Fitting a nanobody to a Fusarium stress responsive A B barrel domain

A helix and its adjoining loop on the stress responsive A B barrel domain from Fusarium posed a mixed chemical problem. Nonpolar proline and leucine side chains lay among charged arginines and exposed backbone groups, which are costly to bury without a polar partner.

Target sequence: MSQPIYRVTLFKIPREEDQQKVLDIYNSMPPRVLKGRRPYVRLVTVGKPKPDQRAQGFTVAAVSRFDTPDDMAFYDNECPCHAELKTFAKSVHEGMVMVYFDNELLSI

Starting nanobody sequence: QVQLQESGGGLVQAGGSLRLSCAASGNISSNYVLGWYRQAPGKEREFVAGIHRTYTGYADSVKGRFTISRDNAKNTVYLQMNSLKPEDTAVYYCAALDLPGSVDYWGQGTQVTVSS

Co-folded model of the target and the binder:
Amino acid sequence: MSQPIYRVTLFKIPREEDQQKVLDIYNSMPPRVLKGRRPYVRLVTVGKPKPDQRAQGFTVAAVSRFDTPDDMAFYDNECPCHAELKTFAKSVHEGMVMVYFDNELLSI
Amino acid sequence: QVQLQESGGGLVQAGGSLRLSCAASGNISSNYVLGWYRQAPGKEREFVAGIHRTYTGYADSVKGRFTISRDNAKNTVYLQMNSLKPEDTAVYYCAALDLPGSVDYWGQGTQVTVSS
């Protein structure tokens, strides 16, 4: 029984047009991130952080979930949608953070 | 609960066309990706086409020949299949995929047979 992997990705993208383009790429993924019988990535949410100095200048946030490490590896290494995202984001961002983790919130 | 029912399968000669329909019942959220998969004998189920809101995606093997569409008022998704080839022979499954959630729904399948 493997735990799902949660992934948070933050970008510092100064121009609003570029922020929207990143959101558009994420929104285009759902019908395109399919492999075999199921999606290899679950797109939980994507959005623009609200104004707050604790946001540290990040302007786009995405939360993803992967059922297995192999699914995340496929997303990172073989997904055309993610390749499109990475290429565009690299051309416009001034910094990024990505972390991934097991969900350790205890359930009843 | 979501229930999916495919229709429109059948036997067709190579080069011909078919239109598959998938009627969805129950509470379909806007987060669902609606789509088509297929499984040929002895092969694993493979992705064919998907639609989410206005976005579509296709397997490379069907691009330019198949078109997915949705009628939101009828809660129905369609697959227009043109220029059919024997390699398109398979059971076609409709799917509703809940990307934020963990539950995905599948239809029973409809047989498409393309004769040479």
């Amino acid at each position: 029984m493997s735990q799902p992997i949660y992934r948070v990705t933050l970008f510092k993208i100064p121009r609003e047009e570029d922020q929207q383009k990143v959101l558009d790429i994420y929104n285009s993924m759902p019908p395109r991130v399919l492999k075999g019988r199921r999606p290899y990535v679950r797109l939980v949410t994507v959005g623009k952080p609200k104004p707050d100095q604790r946001a540290q200048g990040f302007t786009v946030a995405a939360v993803s979930r992967f059922d297995t490490p192999d699914d995340m590896a496929f997303y990172d290494n073989e997904c055309p949608c993610h390749a499109e995202l990475k290429t565009f984001a690299k051309s416009v961002h001034e910094g990024m953070v990505m972390v991934y983790f097991d969900n350790e919130l205890l359930s009843i | 609960q979501v229930q999916l029912q495919e229709s429109g399968g059948g036997l067709v000669q190579a080069g011909g066309s078919l239109r598959l329909s998938c009627a969805a019942s129950g509470n379909i959220s806007s987060n669902y990706v609606l789509g088509w998969y297929r499984q040929a004998p002895g092969k694993e189920r493979e992705f064919v086409a998907g639609i989410h809101r206005t976005y579509t995606g296709y397997a490379d093997s069907v691009k330019g020949r198949f078109t997915i569409s949705r009628d939101n008022a009828k809660n129905t998704v369609y697959l227009q299949m043109n220029s059919l080839k024997p390699e398109d022979t398979a059971v076609y499954y409709c799917a509703a995929l809940d990307l934020p959630g963990s539950v995905d729904y599948w239809g029973q399948g409809t047989q498409v047979t393309v004769s040479s």

All structures and effects on binding were computed rather than measured. Residues are numbered sequentially along each chain, without an antibody scheme.

Initially, the binder's first two recognition loops, CDR1 and CDR2, met the target helix around Pro30 and Pro31. Its framework lay against the target loop at Leu34 to Arg37, and CDR3 reached target Pro39, Arg42 and Arg65.

The first variant changed binder His52 to Phe, Leu99 to Asp and Gly101 to Leu. His52 had rested on target Pro30 and Pro31, and Leu99 on Pro30 and Pro39, while the Gly101 backbone hydrogen-bonded to Arg65. Computationally, this binder bound far less favorably than the start. No reliable pose emerged, perhaps partly because a charge had replaced leucine against the proline rings.

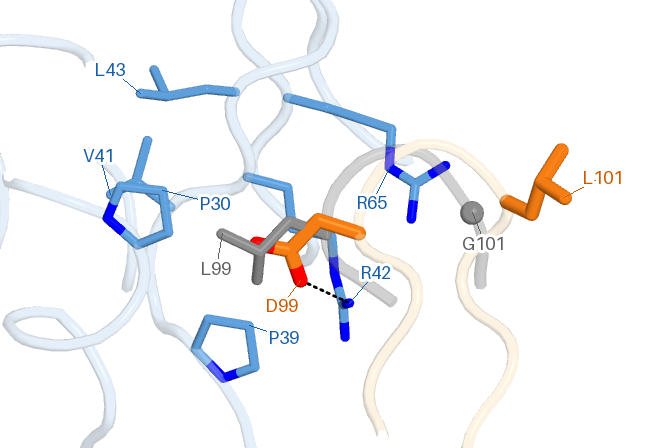
Leu99 to Asp and Gly101 to Leu near target Pro30, Pro39 and Arg65, with old side chains gray, new ones orange and target residues blue. Dashes in these pictures mark polar contacts in a single prediction; the text follows the consensus of the predictions, so the two can differ.

Next came Ile51 to Lys and Thr56 to Leu in CDR2, with Ser102 to Thr in CDR3. The first two had grazed the target helix, and the serine had grazed target Arg65. With these mutations, the predicted hold loosened greatly. The binder could not be placed with confidence, a loss such slight contacts did not explain.

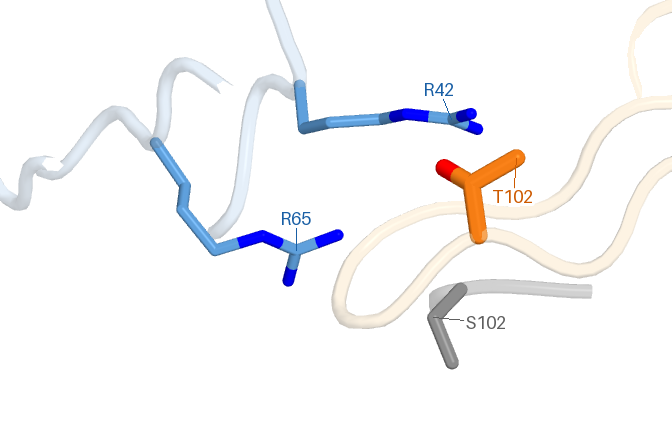
Ser102 to Thr near target Arg42 and Arg65, overlaid on the earlier pose.

Another variant changed Ser102 to Pro and Val103 to Leu, of which only the serine had brushed the target. The pair sharply weakened predicted binding and left the pose uncertain. Proline restricts the backbone and may have distorted CDR3.

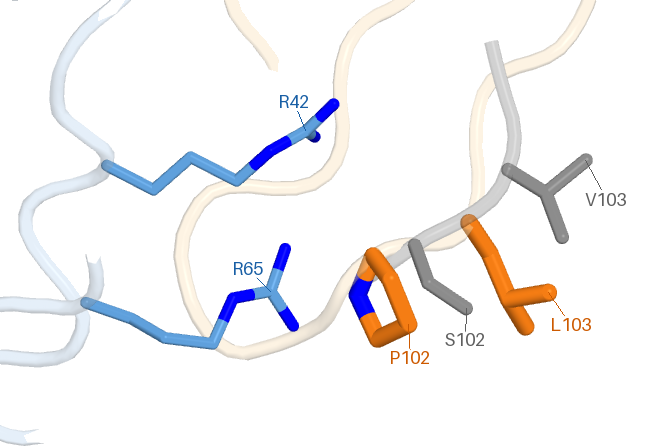
Ser102 to Pro and Val103 to Leu near target Arg42 and Arg65.

Tyr55 to Leu was then combined with Leu99 to Lys and Gly101 to Asp. Tyr55, in CDR2, had covered target Asn27, Ser28 and Pro31, while the others met the target's prolines and Arg65, respectively. In the calculation, this binder bound much less favorably than the start, with no dependable pose. Lost aromatic surface or another charge at position 99 could have been responsible.

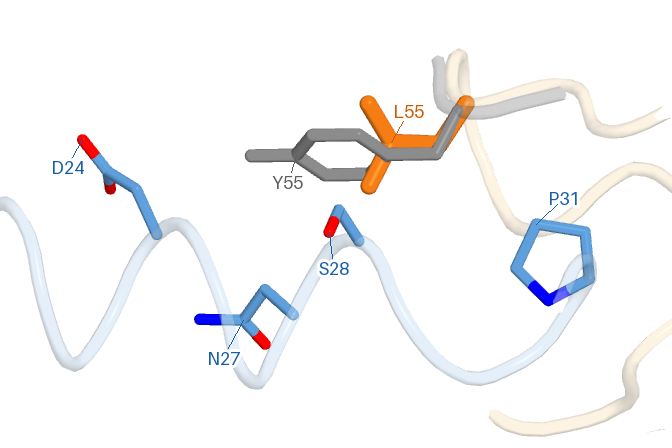
Tyr55 to Leu near target Asn27, Ser28 and Pro31, overlaid on the earlier pose.

In CDR3, Pro100 to Leu was paired with Val103 to Pro. The Pro100 backbone had hydrogen-bonded to target Arg65, whereas Val103 had no regular partner. The modelled hold loosened, and the start remained the best design so far. Leu100 touched target Val44 but lacked the Arg65 bond, possibly a poor exchange, and Pro103 gained no contact.

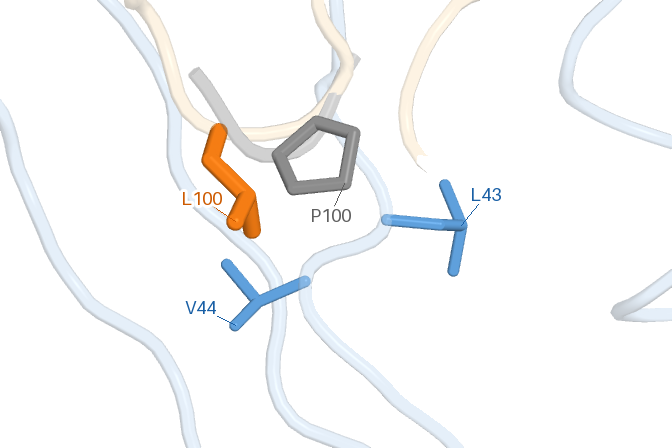
Pro100 to Leu near target Leu43 and Val44.

The next variant changed the binder's own Leu34 to Met in CDR1 and Gly57 to Pro in CDR2. The leucine had made no lasting contact, and the glycine had skimmed target Pro31 and Arg32. These mutations strengthened predicted binding and were carried forward. Pro57 nestled against target Ser28, Pro31 and Arg32, while Met34 only brushed Pro31. In the framework, Phe47 moved from target Leu34 to Pro31 and Arg32, and Tyr37 exchanged packing against Gly36 and Arg37 for a hydrogen bond to the Pro31 backbone. The new ring plausibly gave the helix a rigid, nonpolar surface to rest on, although neither mutation was tested alone.

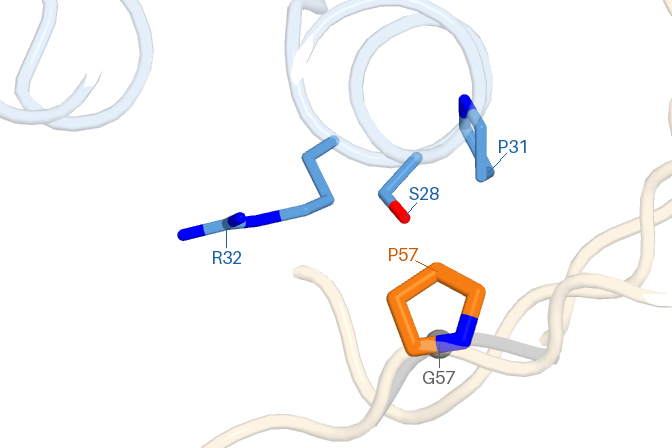
Gly57 to Pro near target Ser28, Pro31 and Arg32, with the old binder overlaid on the new pose.

Onto that design went Arg53 to Met, Ser102 to Tyr and Asp104 to Glu. Arg53 had no steady partner, Ser102 by then hydrogen-bonded to target Arg42 and Arg65, and Asp104 touched Pro39 and formed a salt bridge with Arg42. Computationally, this binder bound more favorably, becoming the best design so far. Tyr102 lay against target Pro30, Pro39, Arg42 and Leu43 and hydrogen-bonded to the Leu43 backbone. Glu104 met target Arg38, and Met53 remained unengaged. A broad ring tipped with a hydroxyl suits such a mixed surface, and may have helped offset the loss of the salt bridge and the Arg65 bonds.

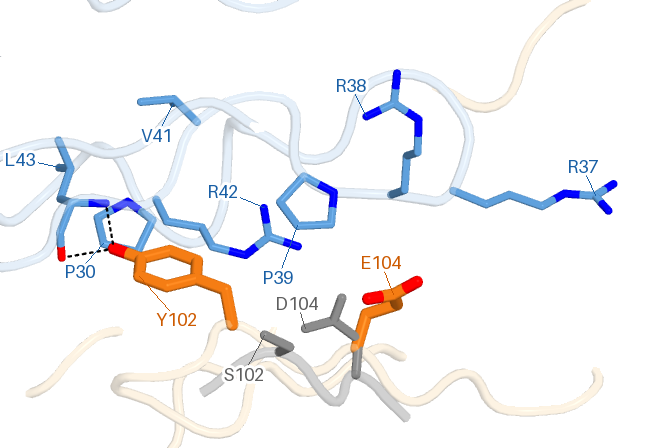
Ser102 to Tyr and Asp104 to Glu near target Arg38, Pro39, Arg42 and Leu43, with the old binder overlaid on the new pose.

CDR3 then received Pro100 to Ile, Gly101 to Thr and Val103 to Thr. Only Gly101 had been engaged, through a backbone hydrogen bond to target Arg42. The predicted hold tightened, and all three mutations were kept. The Thr101 backbone bonded to target Arg38, Thr103 grazed Arg37 and Arg38, and Ile100 found no steady partner. Binder Glu104 and Tyr37 gained contacts with target Leu34. Binder Trp106 lost its contacts with target Arg37, but Arg45 no longer sat near that like charge. The benefit may therefore have come from reseating the binder on the target loop with less repulsion.

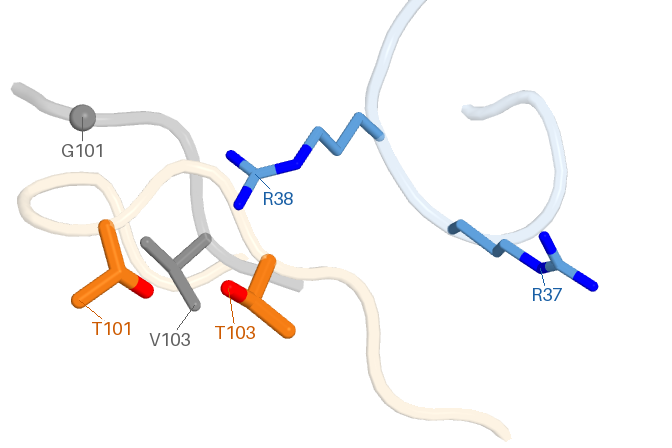
Gly101 to Thr and Val103 to Thr near target Arg37 and Arg38.

Val33 to Phe, Tyr55 to His and Leu97 to Trp followed. Val33 had contacted target Pro30 and Pro31, and Leu97 had contacted Pro30, Leu34 and Pro39. Tyr55 now lay against target Asp24 and Asn27, hydrogen-bonding to the aspartate. The mutations greatly weakened computed binding, and no trustworthy pose remained. Large rings in place of the aliphatic side chains may have crowded the prolines.

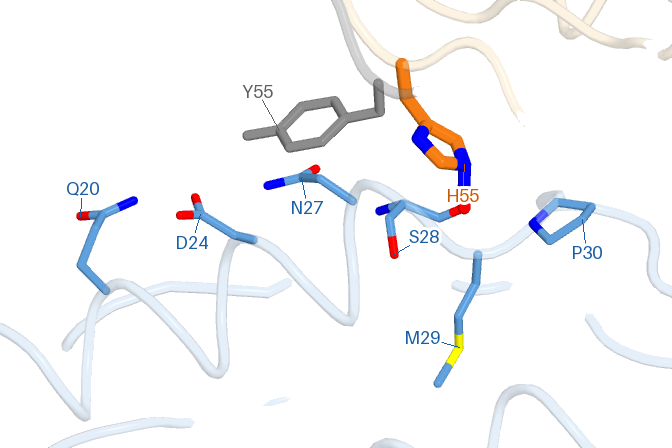
Tyr55 to His near target Asp24 and Asn27.

Another variant joined Tyr55 to Leu with Glu104 to Tyr. Tyr55 had bonded to target Asp24, while Glu104 had lain along the target loop, hydrogen-bonding to the backbone of Lys35, Gly36 and Arg37. This binder was predicted to bind far less favorably than the best design so far. Leu55 retained only Asn27. Tyr104 reached the target Pro30 backbone but lost the loop bonds, and binder Arg45 again approached target Arg37. A carboxylate can accept hydrogen bonds from several backbone amides, which tyrosine probably could not match, though the lost Asp24 bond may also have mattered.

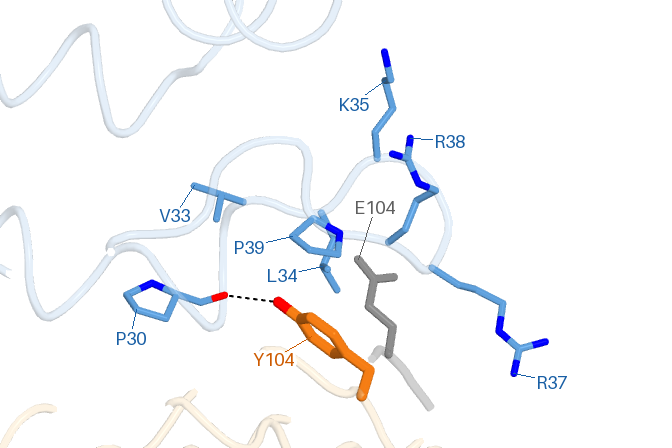
Glu104 to Tyr near target Pro30, Leu34 and Pro39.

Tyr102 to Asp and Glu104 to Gln altered the residues that had held target Pro39, Arg42 and Leu43 and the preceding loop. With this pair, the expected hold slackened severely, and the pose became uncertain. Nearby arginines apparently did not make aspartate a substitute for the ring, although neutralizing Glu104 could also have caused the loss.

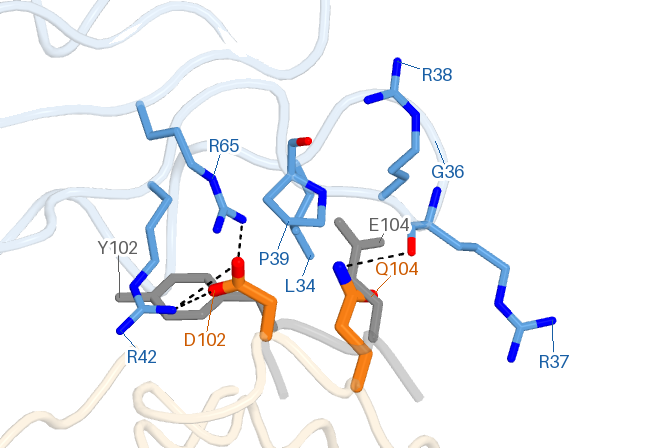
Tyr102 to Asp and Glu104 to Gln near target Arg37, Pro39 and Arg42.

In CDR2, His52 to Thr accompanied Pro57 to Leu. His52 had hydrogen-bonded to the target Asn27 backbone, and Pro57 had covered Ser28, Pro31 and Arg32. The mutations weakened modelled binding greatly, leaving no convincing pose. Threonine may have been too short for the bond, and leucine lacked proline's rigidity.

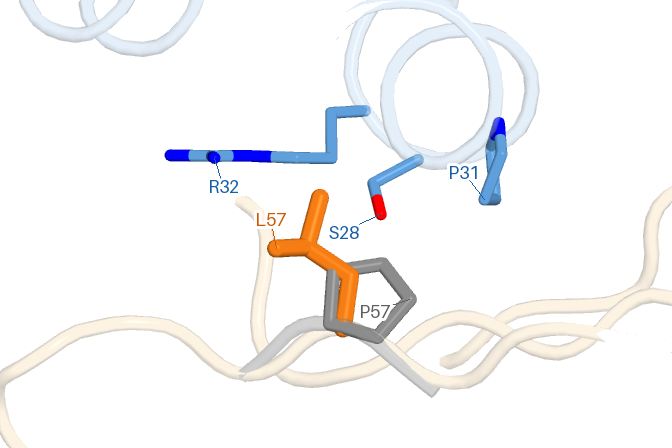
Pro57 to Leu near target Ser28, Pro31 and Arg32, overlaid on the earlier pose.

Pro57 to Glu, Tyr102 to Arg and Thr103 to Ala came next. Pro57 had sat on the target helix and Tyr102 on Pro39 and Arg42, while Thr103 skimmed the loop arginines. Computationally, this binder bound far less favorably and could not be reliably positioned. Charge against the helix and repulsion from target Arg42 were both plausible causes.

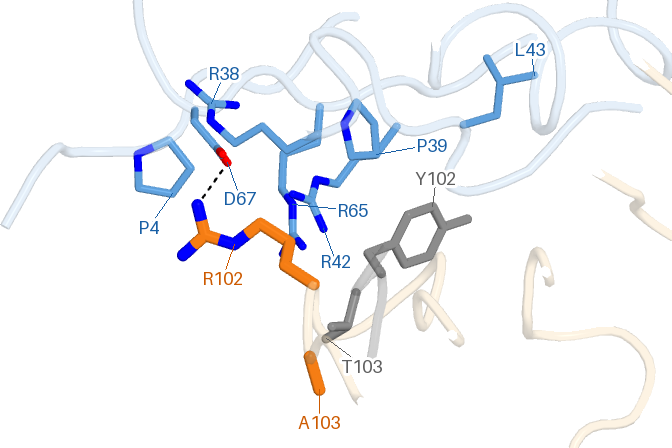
Tyr102 to Arg and Thr103 to Ala near target Arg38, Pro39 and Arg42.

A further variant carried Gly50 to Phe, Ile51 to Val and Thr101 to Arg. The first two had lightly touched target Pro31, and the Thr101 backbone had bonded to Arg38. The predicted hold loosened drastically, with no clear pose. Position 50 may have lacked room for a ring, or target Arg38 may have repelled the new arginine.

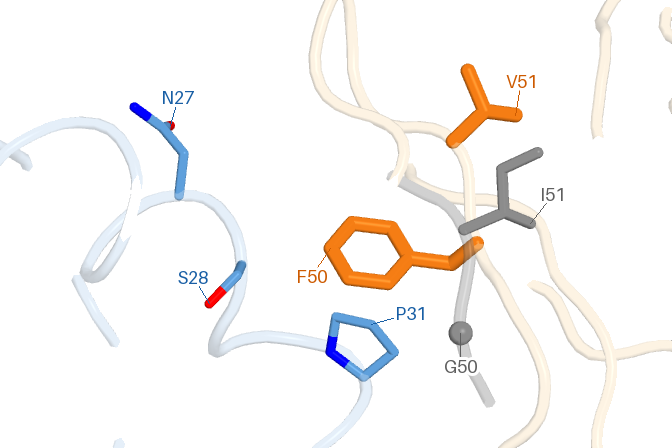
Gly50 to Phe and Ile51 to Val near target Asn27, Ser28 and Pro31.

Val33 to Phe was also paired with Tyr55 to Leu. The valine had rested on target Pro30 and Pro31, and the tyrosine on Asp24 and Asn27. Together they sharply weakened predicted binding and left the pose unresolved. Leu97 was intact here, so crowding at position 33, loss of the tyrosine, or both apparently sufficed.

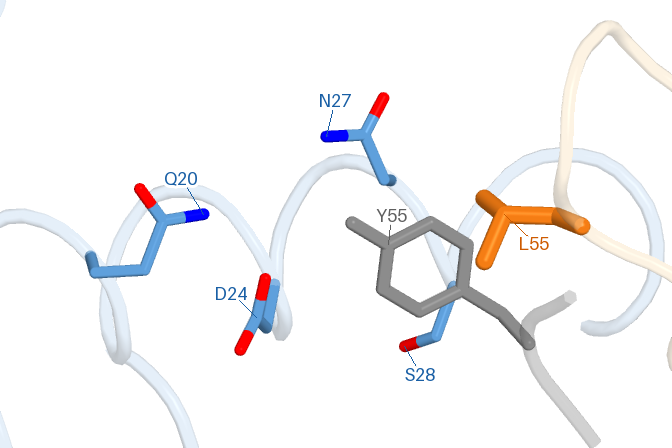
Tyr55 to Leu near target Asp24, Asn27 and Ser28.

Gly50 to Glu, Tyr55 to Thr and Ala95 to Leu were tried together. Gly50 and Ala95 had just reached target Pro31 and Leu34, respectively, while Tyr55 bonded to Asp24. In the model, this binder bound much less favorably than the best design so far, without a credible pose. Enlarging two small residues while shortening the tyrosine probably spoiled the fit.

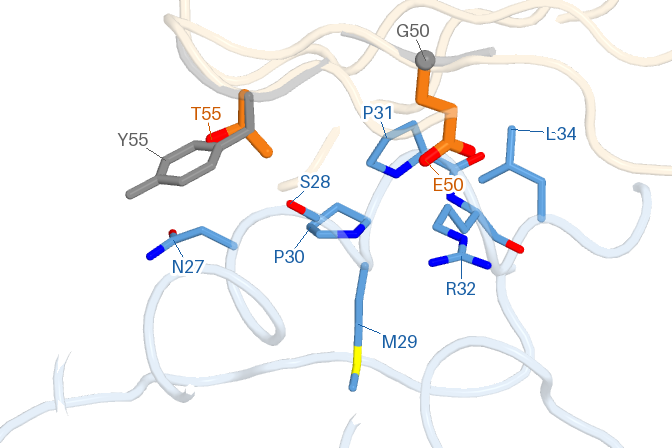
Tyr55 to Thr and Gly50 to Glu near target Asn27, Pro31 and Leu34, overlaid on the earlier pose.

The best design overall carried Leu34 to Met, Arg53 to Met, Gly57 to Pro, Pro100 to Ile, Gly101 to Thr, Ser102 to Tyr, Val103 to Thr and Asp104 to Glu. Its predicted binding was far better than that of the start, and its interface was modelled with confidence.

Final nanobody sequence: QVQLQESGGGLVQAGGSLRLSCAASGNISSNYVMGWYRQAPGKEREFVAGIHMTYTPYADSVKGRFTISRDNAKNTVYLQMNSLKPEDTAVYYCAALDLITYTEYWGQGTQVTVSS

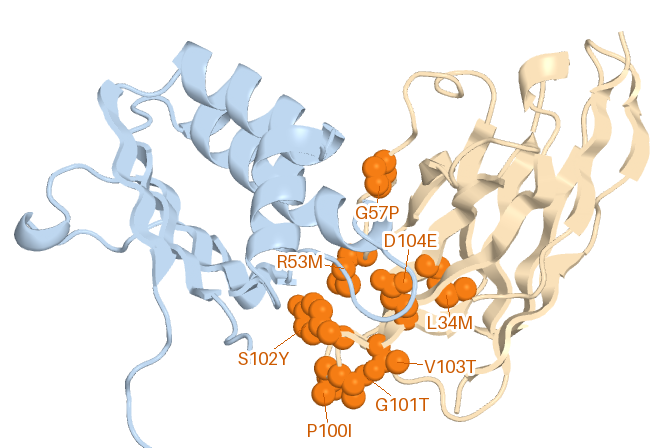
The final complex, with the target pale blue, the binder pale orange and the side chains that differ from the start as orange spheres.

The predictions favored compact nonpolar side chains against the target's prolines, supplied by binder Val33, Pro57 and Leu97, with framework Phe47 alongside. They favored tyrosines that both packed and hydrogen-bonded, with Tyr55 meeting target Asp24 and Tyr102 spanning Pro39, Arg42 and the Leu43 backbone. They also favored polar partners for the target backbone, notably Glu104 along Lys35 to Arg37, supported by binder Tyr37, Arg45, His52 and Trp106. A salt bridge to target Arg42 appeared dispensable.

The predictions disfavored variants that added bulk at binder positions 33 or 50, put charge at 57, 99 or 102, or replaced Tyr55, Pro57, Tyr102 or Glu104. Because mutations always came in groups, these preferences apply more securely to combinations than to any single residue.